Interviewer: What chemical problem does this site pose?

Designer: A binder has to cover a hydrophobic patch while accommodating the charged and polar groups around it. The target is a rhodanese-like domain-containing protein from Pseudomaricurvus sp. HS19. All structures and binding effects discussed here are computed predictions, not experimental measurements.

Interviewer: The target sequence is: MTFASEQWLPISVLMVLVYAFIWTEGRRGGPKLSIHAATRVINGGEAVVVDLREAKEYKAGHIVDAINLPYNTLKDKVSQLSTYKGKTLILVDKMGQHTGAAGRLLMGAGFSVQRLDGGISEWQNQNLPLVK

The starting minibinder, with 63 residues, is: PPSFREFLGRFAREEARRPGMSREEAIELARERVERFVAEHDDEEERQAALDFLEFYIRFLHA

Folding the sequences together gives this model.
């Protein structure tokens, strides 16, 4: 107790900096979008779903009107998204494992990005439909 | 009253029992189910979720 009470200012500053670092790392890929909110955003017509899964997984079932841009090709193919610059990109993958990194890359390129919480797995768990 | 998540699960099971339904029939049935859900709920968030789903489902049927 004595050490903490005598060092309250530097400890408090350190804790704020640690919290801010953890918080910003967790949010650098764009906000997470719940399944319900995703349908609302898609309905609005101002969003495009970008499916980061491999072509085989995309063809087996994807969200209606989603475009496929596999994560491993994203850096080389960002220019293919230029026609969507006025729209929000909703990033999806199988469970959300790559959407943070993809979001950071696309936000750095000037895109507005949101990420589907839980990916295609959660979409299916909630009984929402996919197209082939 | 059932939650929206429970509504979606039931919706999916009832869809599975009626394969081969025309697009128009599927839309009308979905509209009836959503309208019933909305009428049974006072929670604005639950009602809006169901309405957003209906609009999305119609888009899905036209894909």
């Amino acid at each position: 107790m004595t050490f903490a009470s005598e060092q309250w200012l530097p400890i408090s500053v350190l804790m704020v900096l640690v919290y801010a670092f953890i918080w910003t790392e967790g949010r650098r890929g764009g906000p997470k979008l719940s399944i319900h909110a995703a349908t609302r955003v898609i309905n609005g017509g101002e969003a495009v779903v970008v499916d980061l899964r491999e072509a085989k997984e995309y063809k087996a079932g994807h969200i209606v009107d989603a475009i496929n841009l596999p994560y491993n090709t994203l850096k080389d193919k960002v220019s293919q998204l230029s026609t969507y610059k006025g729209k929000t990109l909703i990033l999806v993958d199988k469970m959300g494992q790559h959407t943070g990194a993809a979001g950071r890359l696309l936000m750095g390129a000037g895109f507005s990005v949101q990420r589907l919480d839980g990916g295609i797995s959660e979409w299916q768990n909630q009984n929402l439909p996919l197209v082939k | 009253p059932p939650s929206f998540r429970e509504f979606l699960g039931r919706f999916a099971r009832e869809e599975a029992r009626r394969p081969g339904m025309s697009r128009e029939e599927a839309i009308e049935l979905a509209r009836e189910r959503v309208e019933r859900f909305v009428a049974e709920h006072d929670d604005e968030e639950e009602r809006q979720a169901a309405l957003d789903f209906l609009e999305f489902y119609i888009r899905f049927l036209h894909a």

How do they meet?

Designer: Mainly through the binder's third helix, which sets F56 into the patch, with D52 and R59 forming salt bridges on either side. Its first helix adds contacts around target E122 to L128. Each step is compared with the baseline, the best design so far.

Interviewer: The first mutation is A49->I, in the third helix, where alanine rests against target H36. What happens?

Designer: The modelled interaction gets stronger, and I49 enters the baseline. Isoleucine meets the same histidine, and its larger hydrocarbon side chain probably covers the ring better.

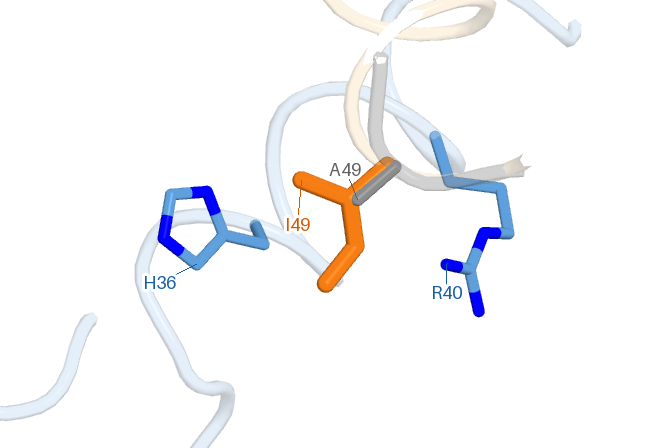
A49->I beside target H36 and R40, with the old side chain gray, the new one orange and target residues blue. Dashes in these pictures mark polar contacts in a single prediction; the text counts only contacts that most of the models share.

Interviewer: Next come E45->R, I49->V and F56->W, all in the third helix. E45 pairs with target R40, I49 touches H36, and F56 contacts T39, I42, N43, I63, V64, W123 and P129.

Designer: Together they are predicted to diminish binding sharply, so the baseline stays. No reliable bound arrangement emerges. Tryptophan may be too large for the patch, and arginine may repel target R40, but their effects cannot be separated.

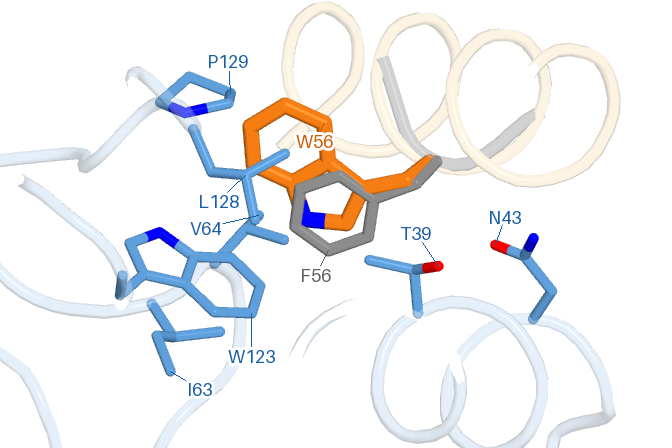
F56->W overlaid on the earlier pose, near target T39, V64, W123 and P129.

Interviewer: What about D52->I, E55->H and F56->P? D52 forms a salt bridge with target R40 and a backbone hydrogen bond to N43, E55 leans on N43, and F56 fills the patch.

Designer: The modelled interface deteriorates severely, and the binder's position becomes uncertain. Proline is a plausible cause, since it removes the aromatic ring and tends to break helices, though the other mutations may contribute.

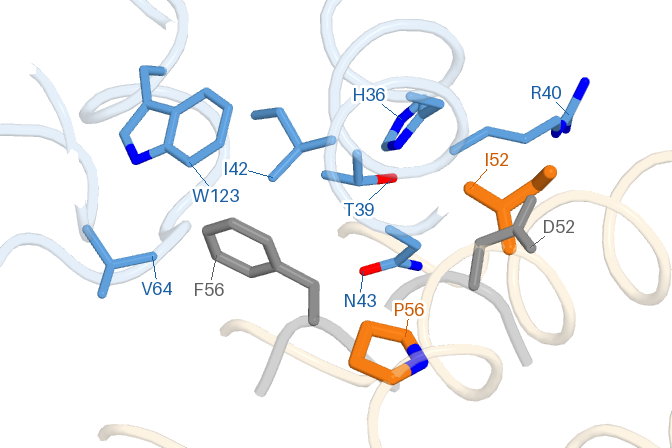
F56->P and D52->I overlaid on the earlier pose, near target R40, N43 and W123.

Interviewer: And E55->D alone, shortening the side chain that lies against target N43?

Designer: That is expected to hurt badly. Aspartate hardly reaches N43, and elsewhere binder R5 loses its salt bridge with target E122. Aspartate suits helices less well than glutamate, so it may shift how the binder sits.

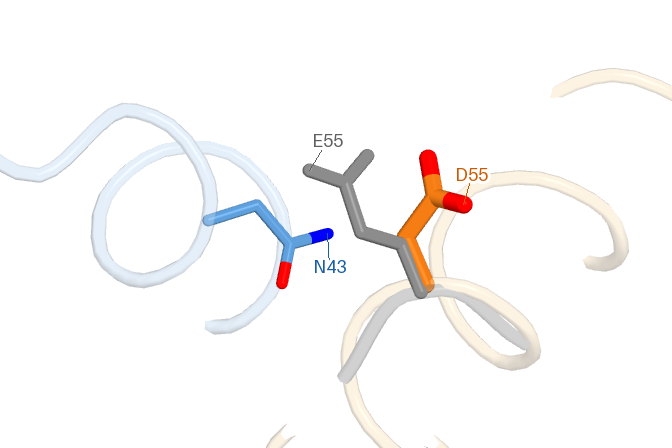
E55->D beside target N43.

Interviewer: The next step combines R5->F, L8->S and I49->T. In the first helix, R5 contacts target E122 and Q126, while L8 meets N127 and L128. I49 covers target H36.

Designer: This set is predicted to be very damaging, leaving no dependable placement. It removes a positive charge and makes two hydrophobic positions polar, and any of these changes could be responsible.

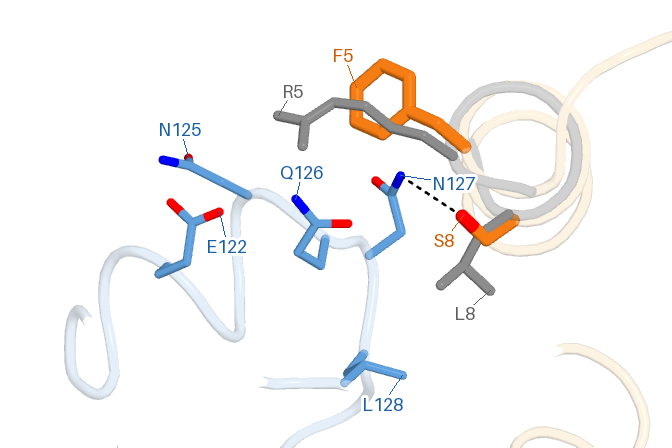
R5->F and L8->S near target E122, Q126, N127 and L128.

Interviewer: How does R59->H fare? This arginine pairs with target D65, lies against I42 and V64, and hydrogen-bonds to the I42 backbone.

Designer: The modelled interaction gets much weaker, with no trustworthy complex to inspect. Histidine is shorter and mostly neutral, so it probably supplies neither the reach nor the charge that suits target D65.

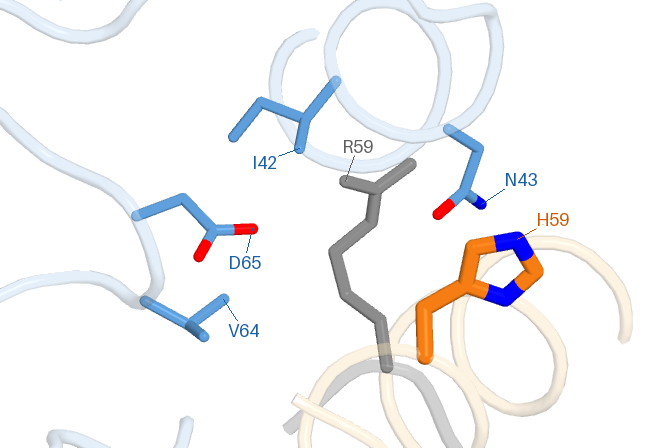
R59->H overlaid on the earlier pose, near target I42, V64 and D65.

Interviewer: What follows from D52->W, replacing the aspartate that engages target R40 and N43?

Designer: A large loss of predicted binding, and the new contacts cannot be assigned. Tryptophan removes the charge pairing, and its bulky ring may not fit this polar rim.

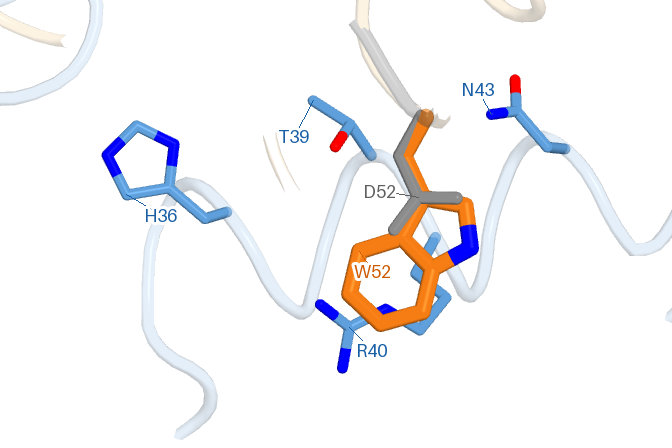
D52->W overlaid on the earlier pose, near target H36, R40 and N43.

Interviewer: Now take E35->R, R59->F and A63->P. E35, in the second helix, has no steady target contact. R59 reaches target I42, V64 and D65, and the terminal A63 touches V64.

Designer: They are expected to hurt greatly, and the binder finds no convincing position. Losing the arginine's salt bridge would fit the result of R59->H, although this step does not isolate it.

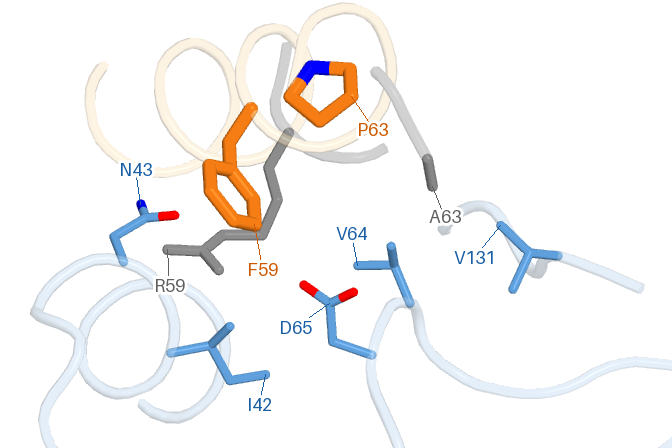
R59->F and A63->P overlaid on the earlier pose, near target V64, D65 and V131.

Interviewer: What of R5->N, E45->K and F56->L? R5 and E45 pair with target E122 and R40, respectively, and F56 spans the patch.

Designer: The modelled interaction gets weaker. Both salt bridges disappear: N5 only grazes target H36 and Q126, and K45 has no steady partner. L56 keeps just T39 and W123, while binder R59 stops packing against target I42. Lost charge pairing and thinner packing could both matter.

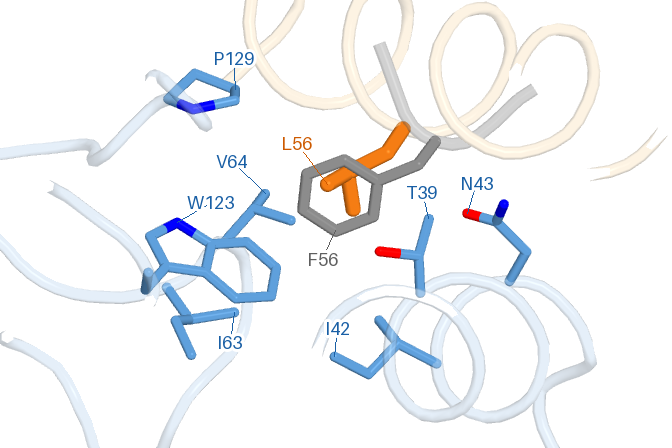
F56->L among target T39, I42, V64, W123 and P129.

Interviewer: Then there are A12->L, E45->D and E55->R. The old residues contact target N127, R40 and N43, in that order.

Designer: Predicted binding falls steeply. L12 merely brushes target N127 and P129, D45 loses R40, and R55 still meets N43. Binder R5 trades its E122 salt bridge for hydrogen bonds to target N125 and N127. That bridge also vanishes with E55->D, which suggests that it matters.

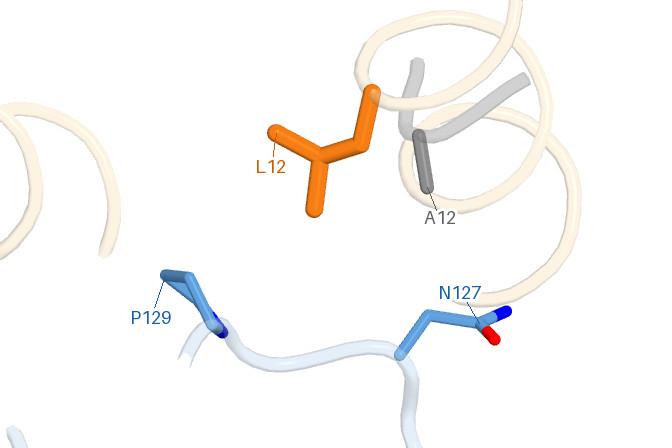
A12->L beside target N127 and P129.

Interviewer: Consider F4->H, E55->H and A63->S. F4, in the first helix, sits against target H36, E55 against N43, and A63 against V64.

Designer: The modelled interface improves, and all three join I49 in the baseline. H4 and S63 keep their partners, H55 scarcely meets target N43, and binder L8 loosens from target L128. These contacts do not explain the gain, and no single mutation can take the credit.

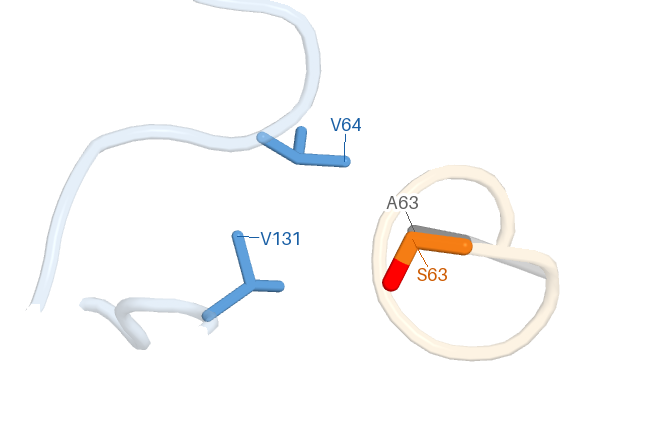
A63->S beside target V64 and V131.

Interviewer: What does D52->K do, at the aspartate facing target R40 and N43?

Designer: It is predicted to be highly damaging, with no clear docking geometry. The likely reason is that lysine puts a long, positive side chain beside the target's arginine, turning attraction into repulsion.

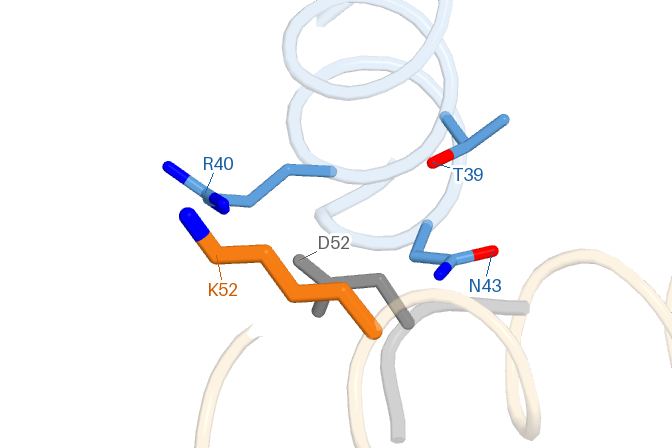
D52->K overlaid on the earlier pose, near target T39, R40 and N43.

Interviewer: And S63->F, where the binder's terminal serine touches target V64?

Designer: The modelled interaction gets far weaker, and the placement is unreliable. Alanine and serine both fit here, so this position may lack room for a large ring.

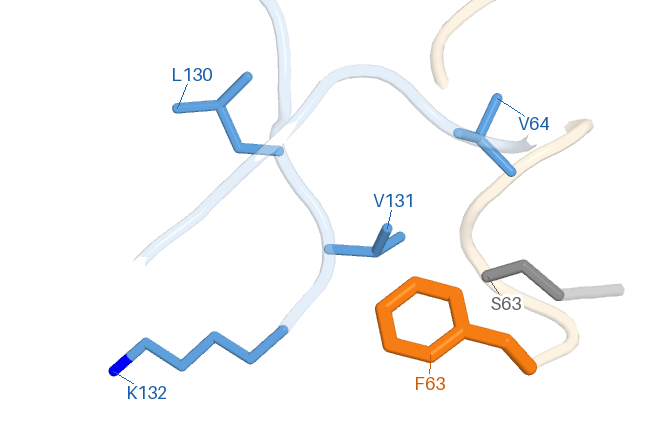
S63->F overlaid on the earlier pose, near target V64, L130, V131 and K132.

Interviewer: Next are D52->E, F53->S and F60->K, along the third helix. D52 engages target R40 and N43, F53 covers L128, and F60 lies on P129 and V131.

Designer: The combination is expected to hurt severely, and no credible complex forms. Two aromatic residues become polar, which probably strips away hydrophobic packing. The longer acid at position 52 cannot be judged separately.

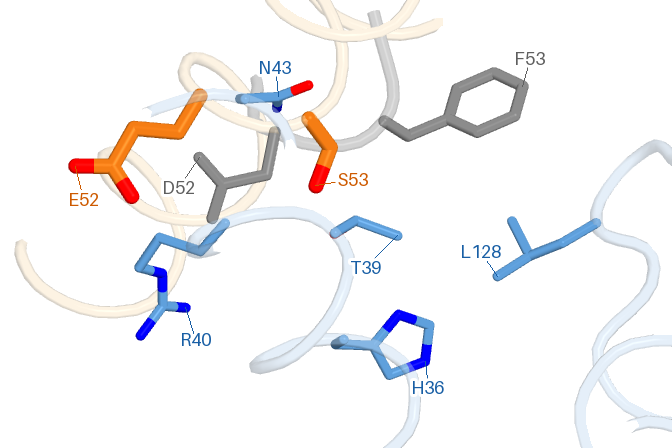
D52->E and F53->S overlaid on the earlier pose, near target R40, N43 and L128.

Interviewer: How about F60->V alone, replacing that ring over target P129 and V131?

Designer: It is predicted to boost binding, so V60 is carried forward. Valine keeps target P129 and exchanges V131 for V64. A compact hydrophobic group may settle more easily between those residues.

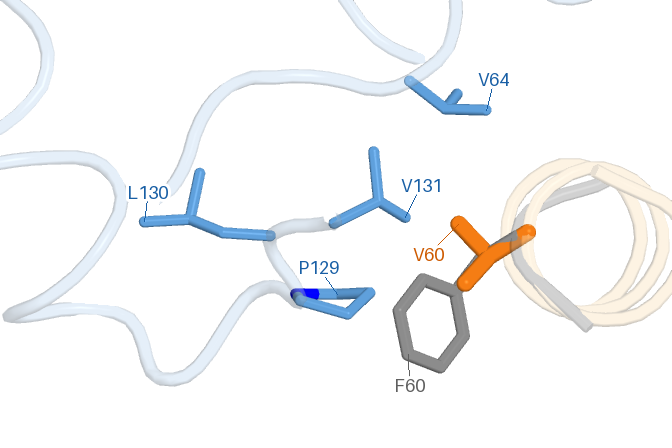
F60->V among target V64, P129, L130 and V131.

Interviewer: What happens with L8->I? In this baseline, the leucine only skims target H36, Q126, N127 and L128.

Designer: The modelled interface deteriorates greatly, leaving the binder without a settled position. Such faint contacts do not explain the loss. Isoleucine branches close to the backbone and might disturb the first helix or its packing within the binder.

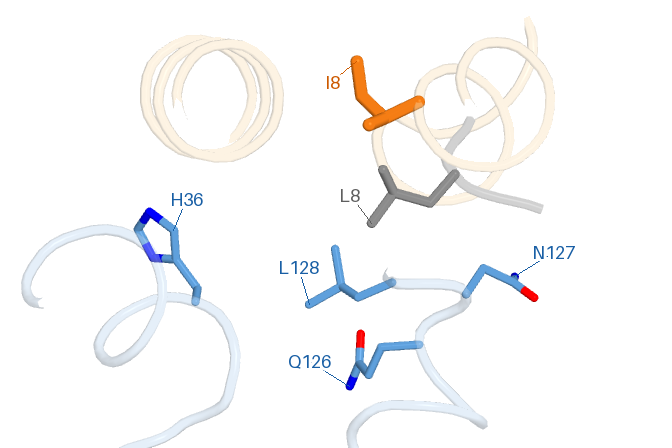
L8->I near target H36, Q126, N127 and L128.

Interviewer: And D52->S, F56->L and V60->T? D52 engages target R40 and N43, F56 occupies the patch, and V60 meets V64 and P129.

Designer: They are predicted to be tolerated, with about the same binding, and the baseline stays. S52 keeps the backbone hydrogen bond to target N43 but loses R40. L56 contacts target W123 and P129, while T60 adds V131. Elsewhere, binder E45 pairs with target R40, F53 moves from L128 to P129, and R59 loses its packing on I42. The E45 bridge may compensate for the missing aspartate.

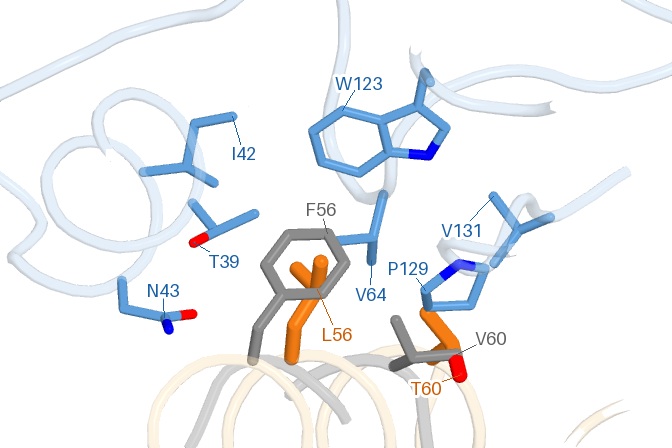
F56->L and V60->T near target V64, W123, P129 and V131.

Interviewer: Which design comes out best overall?

Designer: The one carrying F4->H, A49->I, E55->H, F60->V and A63->S. Its predicted binding is far better than the start's, and its interface is modelled with confidence. Its sequence is: PPSHREFLGRFAREEARRPGMSREEAIELARERVERFVAEHDDEEERQIALDFLHFYIRVLHS

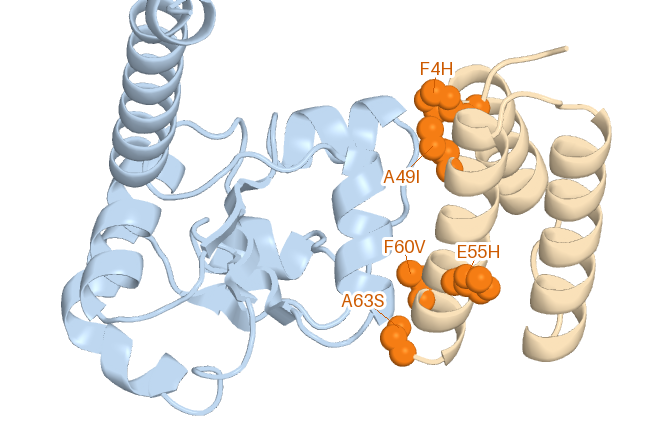
The whole final complex, with the target pale blue, the binder pale orange and side chains that differ from the start as orange spheres.

Interviewer: So what does this target want from a binder?

Designer: The predictions favor a hydrophobic center flanked by complementary charges. Binder F56 covers the patch around target I42, V64, W123 and P129, supported by F53 on L128, a compact V60 on V64 and P129, and I49 on H36. Binder H4 also hydrogen-bonds to target H36 in the final model. Leucine at 56 is tolerated in one combination, whereas tryptophan and proline appear only in strongly disfavored ones.

Around the rim, the models favor binder R59 facing target D65, R5 facing E122, and an acid facing R40. D52 normally supplies that acid, though serine is tolerated there in a variant where E45 makes the bridge.

They argue against tryptophan or lysine at binder position 52, histidine at 59 and a large ring at 63. Even conservative mutations need care, since E55->D and L8->I are each predicted to be very damaging at positions with little direct target contact.